The target was an acyl carrier protein from Hyphomicrobiales, a member of a family of small helical proteins that carry growing acyl chains between enzymes.

Target sequence: MISEAEVYSAMREIFSDVFMRDDIEISPSLSAKDVKEWDSFKNVEVILATETYFTVKLTSAEIDNLRTLSDLVRIAAQRGRLPAHPA

Starting design, a 93-residue minibinder: SEAAKLLDEAEEAFALLDYLERTAPGGKREAAREIKRELEEAQREFLREGPSPATIKEFRNALHHLIARIPRLFDGPEEFRQARRRVRRARGQ

Predicted starting complex, target first:
Amino acid sequence: MISEAEVYSAMREIFSDVFMRDDIEISPSLSAKDVKEWDSFKNVEVILATETYFTVKLTSAEIDNLRTLSDLVRIAAQRGRLPAHPA
Amino acid sequence: SEAAKLLDEAEEAFALLDYLERTAPGGKREAAREIKRELEEAQREFLREGPSPATIKEFRNALHHLIARIPRLFDGPEEFRQARRRVRRARGQ
């Protein structure tokens, strides 16, 4: 439904907001091992922000199988929706 | 160290689960108890085996899975974040 390019574009904003920095390189291979601040609670914040932005809820199995950013992007592109319009 | 960071994450998760056991409705209270039992088991196993690349990876994966289930027991992300702030203040963080 949504293009992956649109999802990656939104991910730049999501990561900037969650980590309070804008220098994290957003790429398909990005994972928690690439960012020291990406502990379990930051991981939750990335997931929650993604769910809110795309109006999607990941299952426990989907969360367990997340390895890199590309996994999260695929789920959001396949099952998510773009926000109606920003206020 | 990474082991110390993981144990600190586990302690915050325990505090959130204790909070839910006190405040959540019955079904969510029981779900919090289940997560707590799984987290206790994962932590006991980690402490028993001691830190190594393999055990750190296993404990980190367990924490990521278990902690990701906790927000589901709140009425949305903001209640989760408020509870987190409360727990962190109580822990001096």

The site was a largely helical surface on which the target's F41, V44 and L48 formed a hydrophobic strip, with S40 and N43 at one end and the acidic D39, E45, E51 and D64 around it. Three binder helices met this surface: helix 1 through E9, E12 and L16, helix 3 through H64, H65, I67, P71 and R72, and helix 4 through P77, F80, R81 and R84. All structures and outcomes described here were computed, and none was measured in the laboratory. Each candidate carried substitutions in the binder and was compared with the reference, the best design up to that point.

With R60Q+F80W, computed binding went up. On helix 4, F80 had packed against the target's F41, V44 and L48; the tryptophan lost L48 but added a hydrogen bond to E45, which phenylalanine cannot make. Position 60, on helix 3, only grazed the target's S40 before and after. Neither substitution could be credited alone, and the pair became the reference.

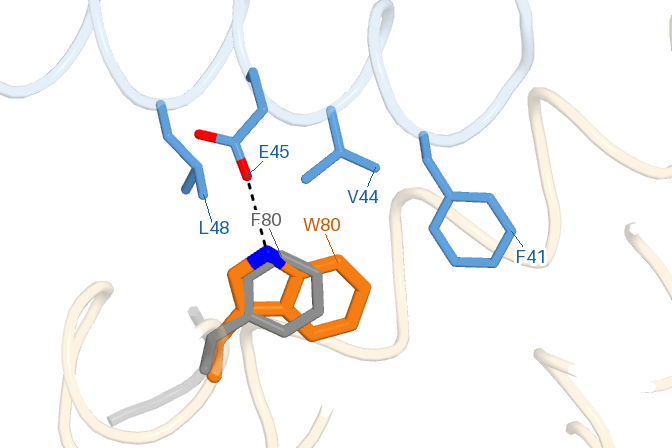
F80W beside the target's F41, V44, E45 and L48, with the old side chain in gray, the new one in orange and target residues in blue. In every panel, a dashed line is a polar contact in that particular model; the description keeps to bonds found in a majority of the models.

E12K+I67M made the modelled interaction much weaker. K12 still lay against the target's F41, and M67 added V44 to the isoleucine's contacts with S40 and F41. However, the binder's H64 lost its hydrogen bonding to S40, and E9 left F41, suggesting that the neighboring contacts had been disturbed.

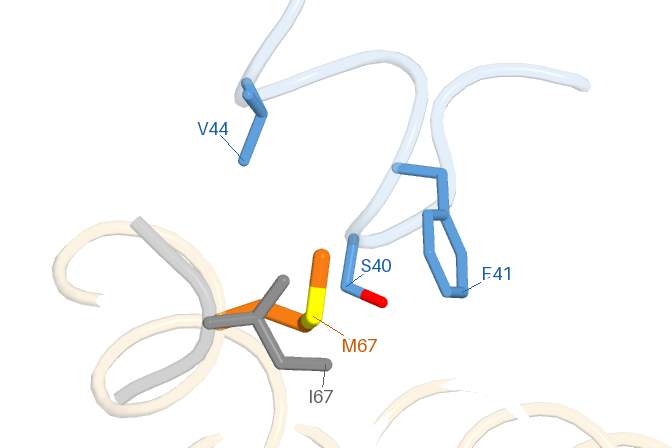
I67M with the target's S40, F41 and V44.

H65R left computed binding essentially unchanged. Arginine packed against the target's D64 as histidine had, and its positive charge produced no salt bridge there. The reference was retained.

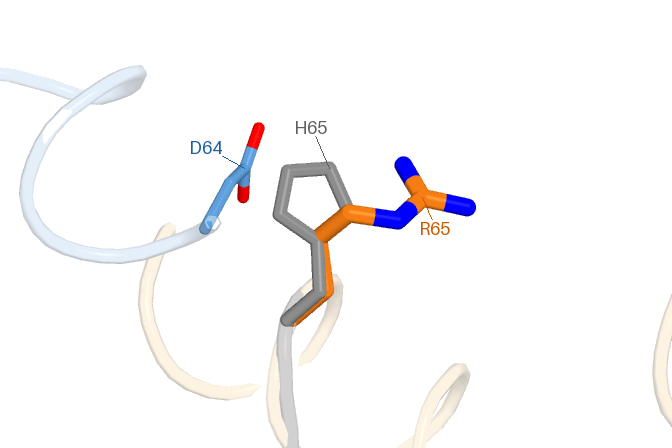
H65R with the target's D64.

The calculation was similarly indifferent to R72Q. The arginine's salt bridge to the target's E51 and hydrogen bond to the L58 backbone gave way to a hydrogen bond with S60, while the binder's P77 and W80 gained contact with L48. The salt bridge appeared dispensable, and the reference stood.

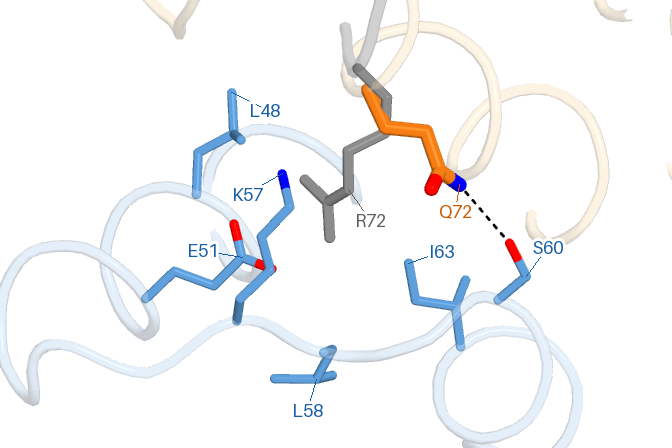
R72Q with the target's L48, E51, K57, L58, S60 and I63.

E9S+A13H, both on helix 1, was strongly disfavored by the calculation. E9 had hydrogen-bonded to the side chain and backbone of the target's S40, while A13 sat just beside F41. The candidate could not be placed reliably, so either the shorter serine or the bulkier histidine might have been responsible.

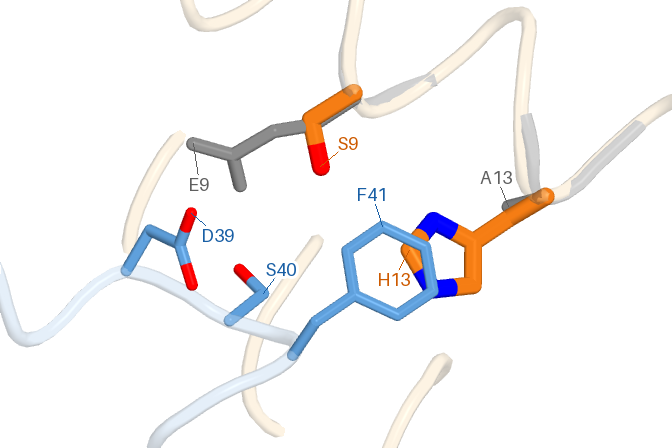
E9S+A13H laid onto the earlier design's pose, with the target's D39, S40 and F41.

Computed binding also fell steeply with E9I+A68R, and no dependable binding mode emerged. Isoleucine could not reproduce the glutamate's hydrogen bonds to the target's S40. Arginine, meanwhile, put a long, charged side chain on helix 3 where alanine had just skimmed the target's hydrophobic V44, I47 and I63.

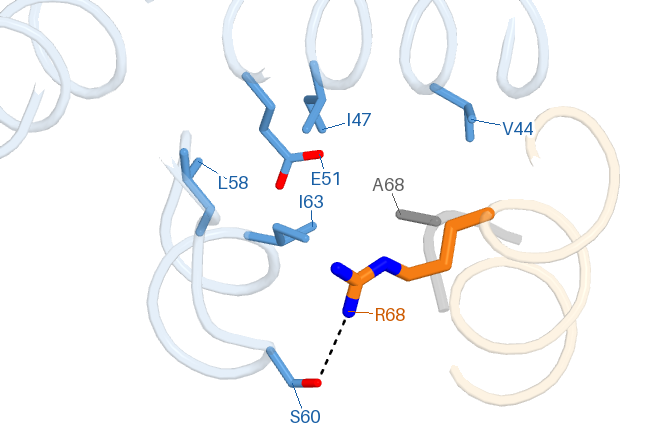
A68R with the target's V44, I47, E51, L58, S60 and I63.

E21I+H64Y strengthened the modelled interaction. Position 21, on helix 1, had no persistent target contact in either form. Tyrosine gave up the histidine's side-chain hydrogen bond to the target's S40 but kept the backbone one, extended its packing to A32 and N43, and hydrogen-bonded to the backbone of W38. This wider reach was a plausible, though unisolated, explanation, and both substitutions were carried forward.

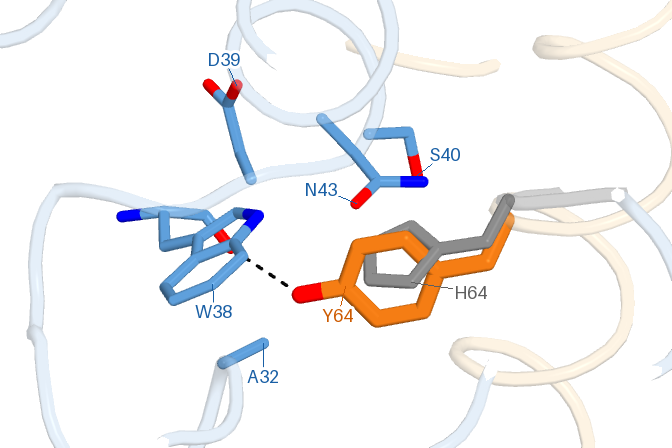
H64Y with the target's A32, W38, D39, S40 and N43.

With I67A+A68I, computed binding dropped sharply and the binder's placement became uncertain. The pair removed the bulk that had rested on the target's S40 and F41 and added bulk facing V44, I47 and I63. A cavity at the first position or crowding at the second could have spoiled the fit.

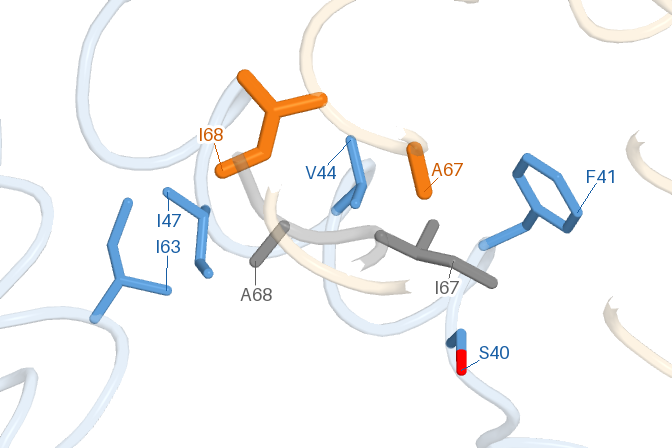
I67A+A68I with the target's S40, F41, V44, I47 and I63.

The calculation heavily disfavored K5D+E9L, which likewise gave no reliable complex. On helix 1, the binder's K5 had lain near the target's K36 and E9 near its D39, so both substitutions removed a like-charge pairing. Any such relief was apparently outweighed, perhaps because leucine could not hydrogen-bond to S40.

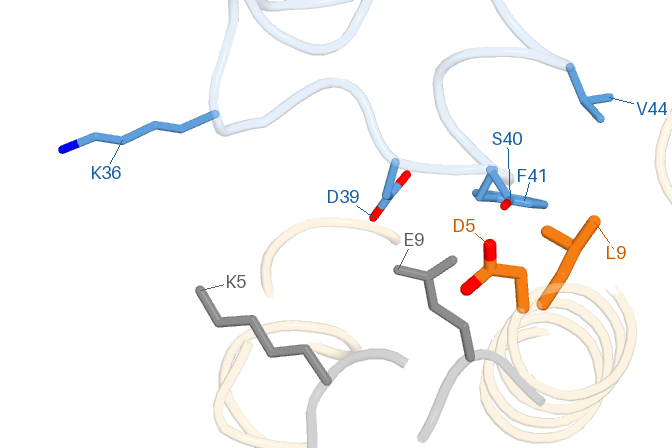
K5D+E9L with the target's K36, D39, S40, F41 and V44.

L63S weakened the modelled interaction. Both leucine and serine at this helix 3 position were only marginally in touch with the target's S40, yet the binder's E9 lost its hydrogen bond to the S40 backbone. The leucine may have supported the binder's own packing and so helped to position E9.

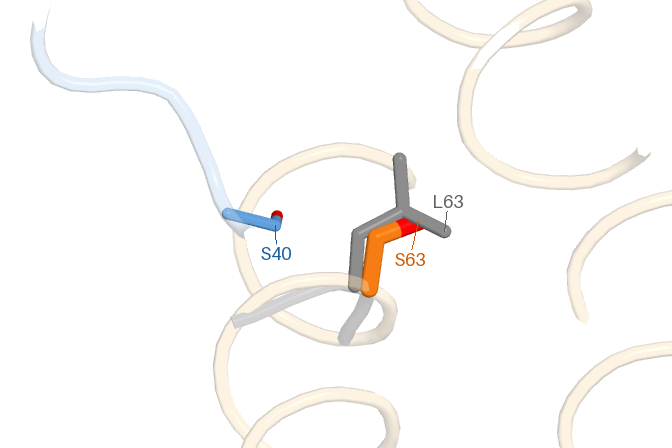
L63S with the target's S40.

E9K+R72L sent computed binding far down, with no trustworthy arrangement of the chains. It replaced the glutamate that engaged the target's S40 and the arginine that paired with E51. Since R72Q had been tolerated, position 9 was the likelier cause.

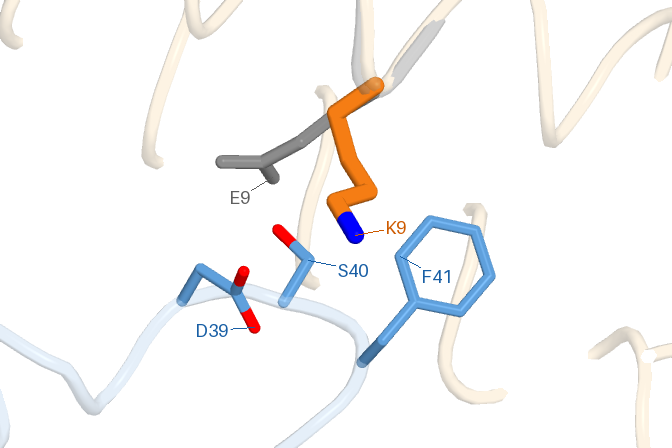
E9K laid onto the earlier design's pose, with the target's D39, S40 and F41.

For I67M+R81F, the modelled interaction was much weaker. Methionine retained the contacts with the target's S40 and F41, while phenylalanine on helix 4 traded a salt bridge to E45 for packing on L48. The binder's W80 also lost its hydrogen bond to E45, and Y64 its backbone hydrogen bond to S40. The added hydrophobic contact apparently did not compensate.

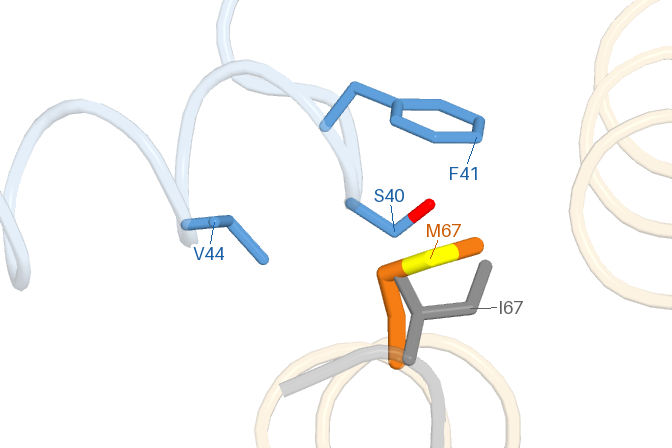
I67M with the target's S40, F41 and V44.

P71I was favored by the calculation. In the reference, this helix 3 proline had packed only on the target's V44, whereas isoleucine covered both V44 and L48. The binder shifted: its N61 met the target's D64, its E9 packed on S40 instead of D39, and its Y64 left W38 and D39. Fuller coverage of the hydrophobic strip probably contributed, as might removing a proline from a helix. This candidate became the reference.

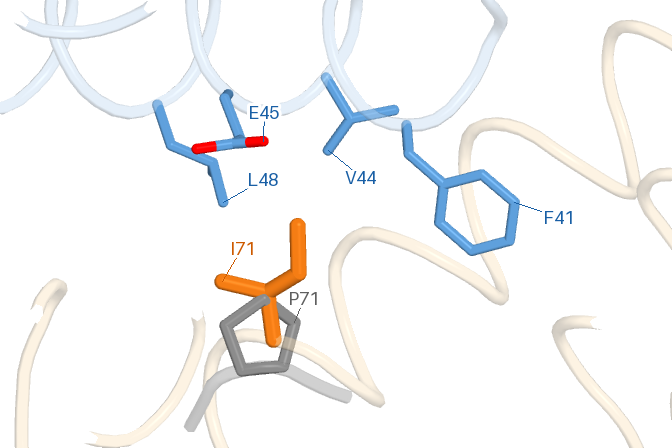
P71I, with the old binder laid onto the new pose, beside the target's F41, V44, E45 and L48.

E12Q+I67L lowered computed binding greatly. Q12 still touched the target's F41, and L67 still touched S40, F41 and V44, so the direct contacts did not explain the result. Further along the interface, the binder's N61 and H65 lost their packing on the target's D64 and I63, hinting that leucine's different branching had altered how helix 3 sat.

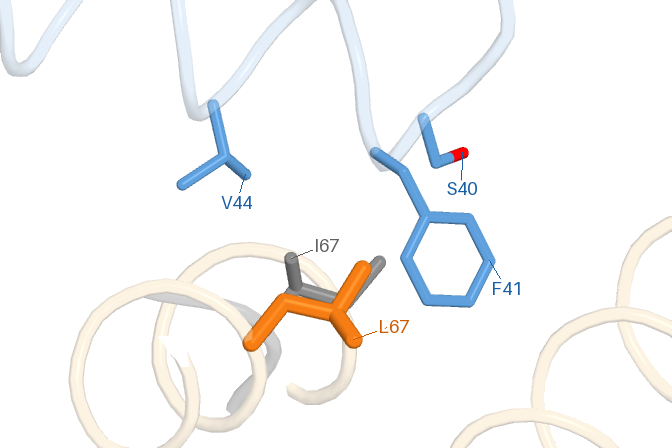
I67L with the target's S40, F41 and V44.

E12H+Y64N made no appreciable difference to the modelled interaction and was not retained. H12 kept the contact with the target's F41. The smaller asparagine largely gave up the tyrosine's packing on S40, N43, V44 and I63, while the binder's Q60 gained a hydrogen bond to S40, possibly offsetting the loss.

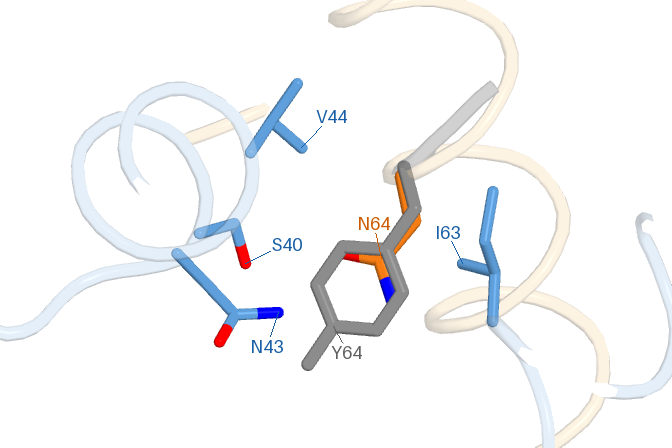
Y64N with the target's S40, N43, V44 and I63.

E9K on its own was strongly disfavored by the calculation. Lysine turned a like-charge pairing with the target's D39 into a salt bridge, but the glutamate's hydrogen bonds to S40 disappeared, and the binder's Y64 lost its packing on S40 and N43. S40 lay at the start of a target helix, where exposed backbone amides typically suit a carboxylate. That fit seemed to matter more than complementing the charge of D39.

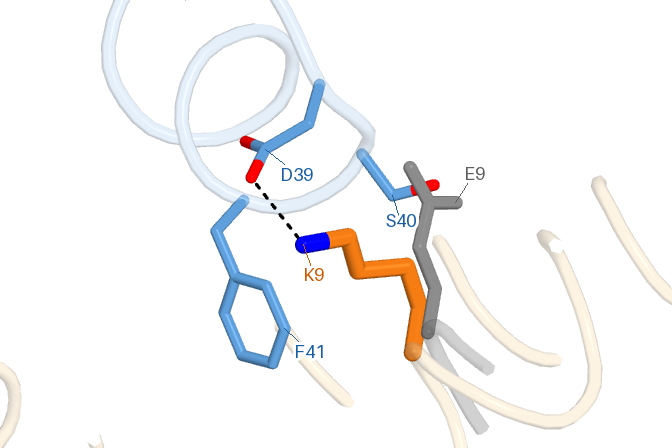
E9K with the target's D39, S40 and F41.

Computed binding rose with Y64H+W80F, which restored two starting residues and gave a new reference. Histidine kept the packing on the target's S40 and V44, lost I63, and hydrogen-bonded to N43. Phenylalanine still packed on F41 and E45, without the tryptophan's hydrogen bond. The smaller rings may have suited the pose that followed P71I, although their effects were not separated.

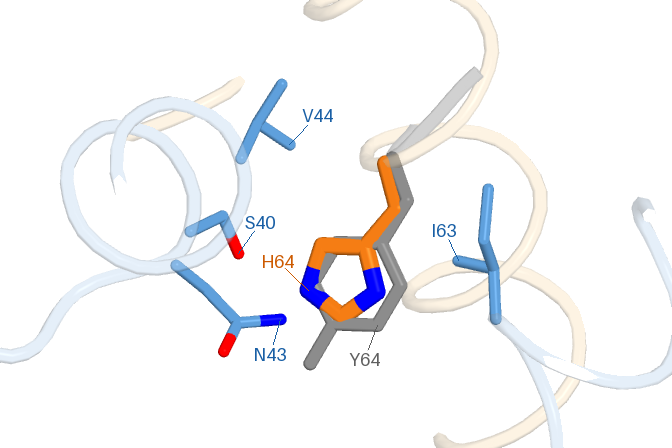
Y64H with the target's S40, N43, V44 and I63.

E12Q+H64E left the modelled interaction about level, and the reference stood. Glutamate preserved the histidine's hydrogen bond to the target's N43 and its contact with V44, though not with S40, and Q12 stayed against F41. The tolerance of E12Q here pointed to I67L as the source of the earlier loss.

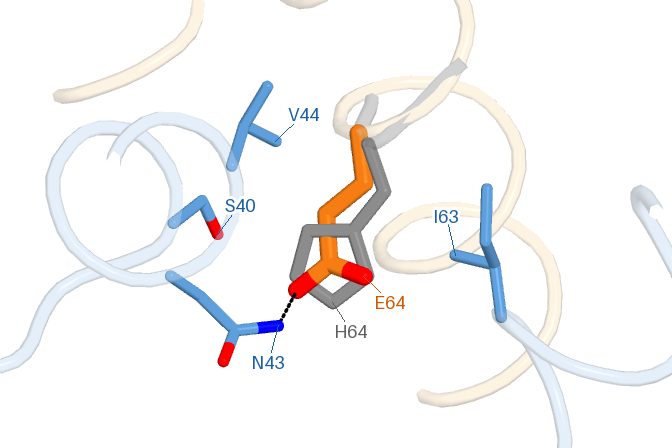
H64E with the target's S40, N43, V44 and I63.

L6F+R72A was neither favored nor disfavored. Position 6, on helix 1, remained at the fringe of the target's S40. Alanine removed both the salt bridge to the target's E51 and a like-charge approach to its K57, changes that may have offset each other.

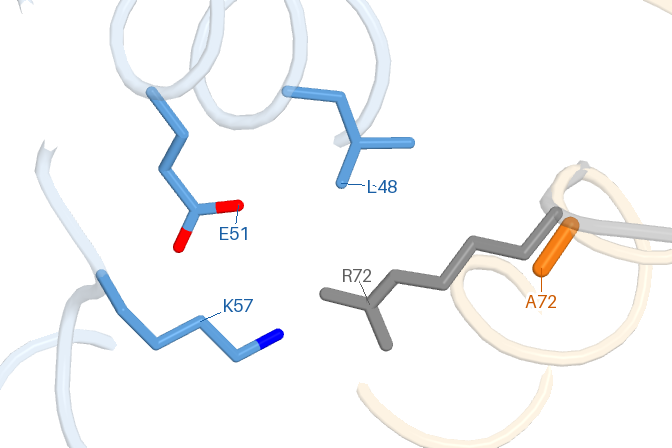
R72A with the target's L48, E51 and K57.

The best design overall was therefore the reference obtained with Y64H+W80F. It differed from the start by E21I+R60Q+P71I, of which only P71I had been tested alone. Its computed binding was far stronger than that of the start, and its interface was predicted with confidence.

Final sequence: SEAAKLLDEAEEAFALLDYLIRTAPGGKREAAREIKRELEEAQREFLREGPSPATIKEFQNALHHLIARIIRLFDGPEEFRQARRRVRRARGQ

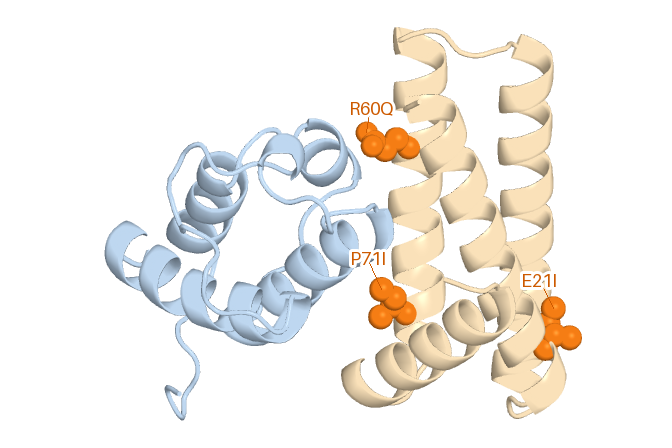
The whole final complex, with the target in pale blue, the binder in pale orange and side chains that differ from the start as orange spheres.

Taken together, the predictions favored a binder that hydrogen-bonded to the target's S40 and fitted closely over F41, V44 and L48. Binder position 9 called for glutamate, despite the nearby D39 of the target; every candidate that replaced it fared far worse. Isoleucine was preferred at 71, covering V44 and L48, and at 67, where methionine, leucine and alanine were all disfavored, although always alongside another substitution. An aromatic ring at 80, supported by L16, covered the target's F41, and the binder's R81 and R84 formed salt bridges with the surrounding D17, E45 and D39. Position 64 accepted several side chains capable of hydrogen bonding, with histidine reaching the target's N43 in the best design, and positions 12, 65 and 72 also allowed some variation. The predictions argued against exchanging the S40 hydrogen bonds for a salt bridge, against shrinking the binder's L63 to serine and, less certainly, against enlarging its A13 or A68 or replacing its R81 with a hydrophobic residue.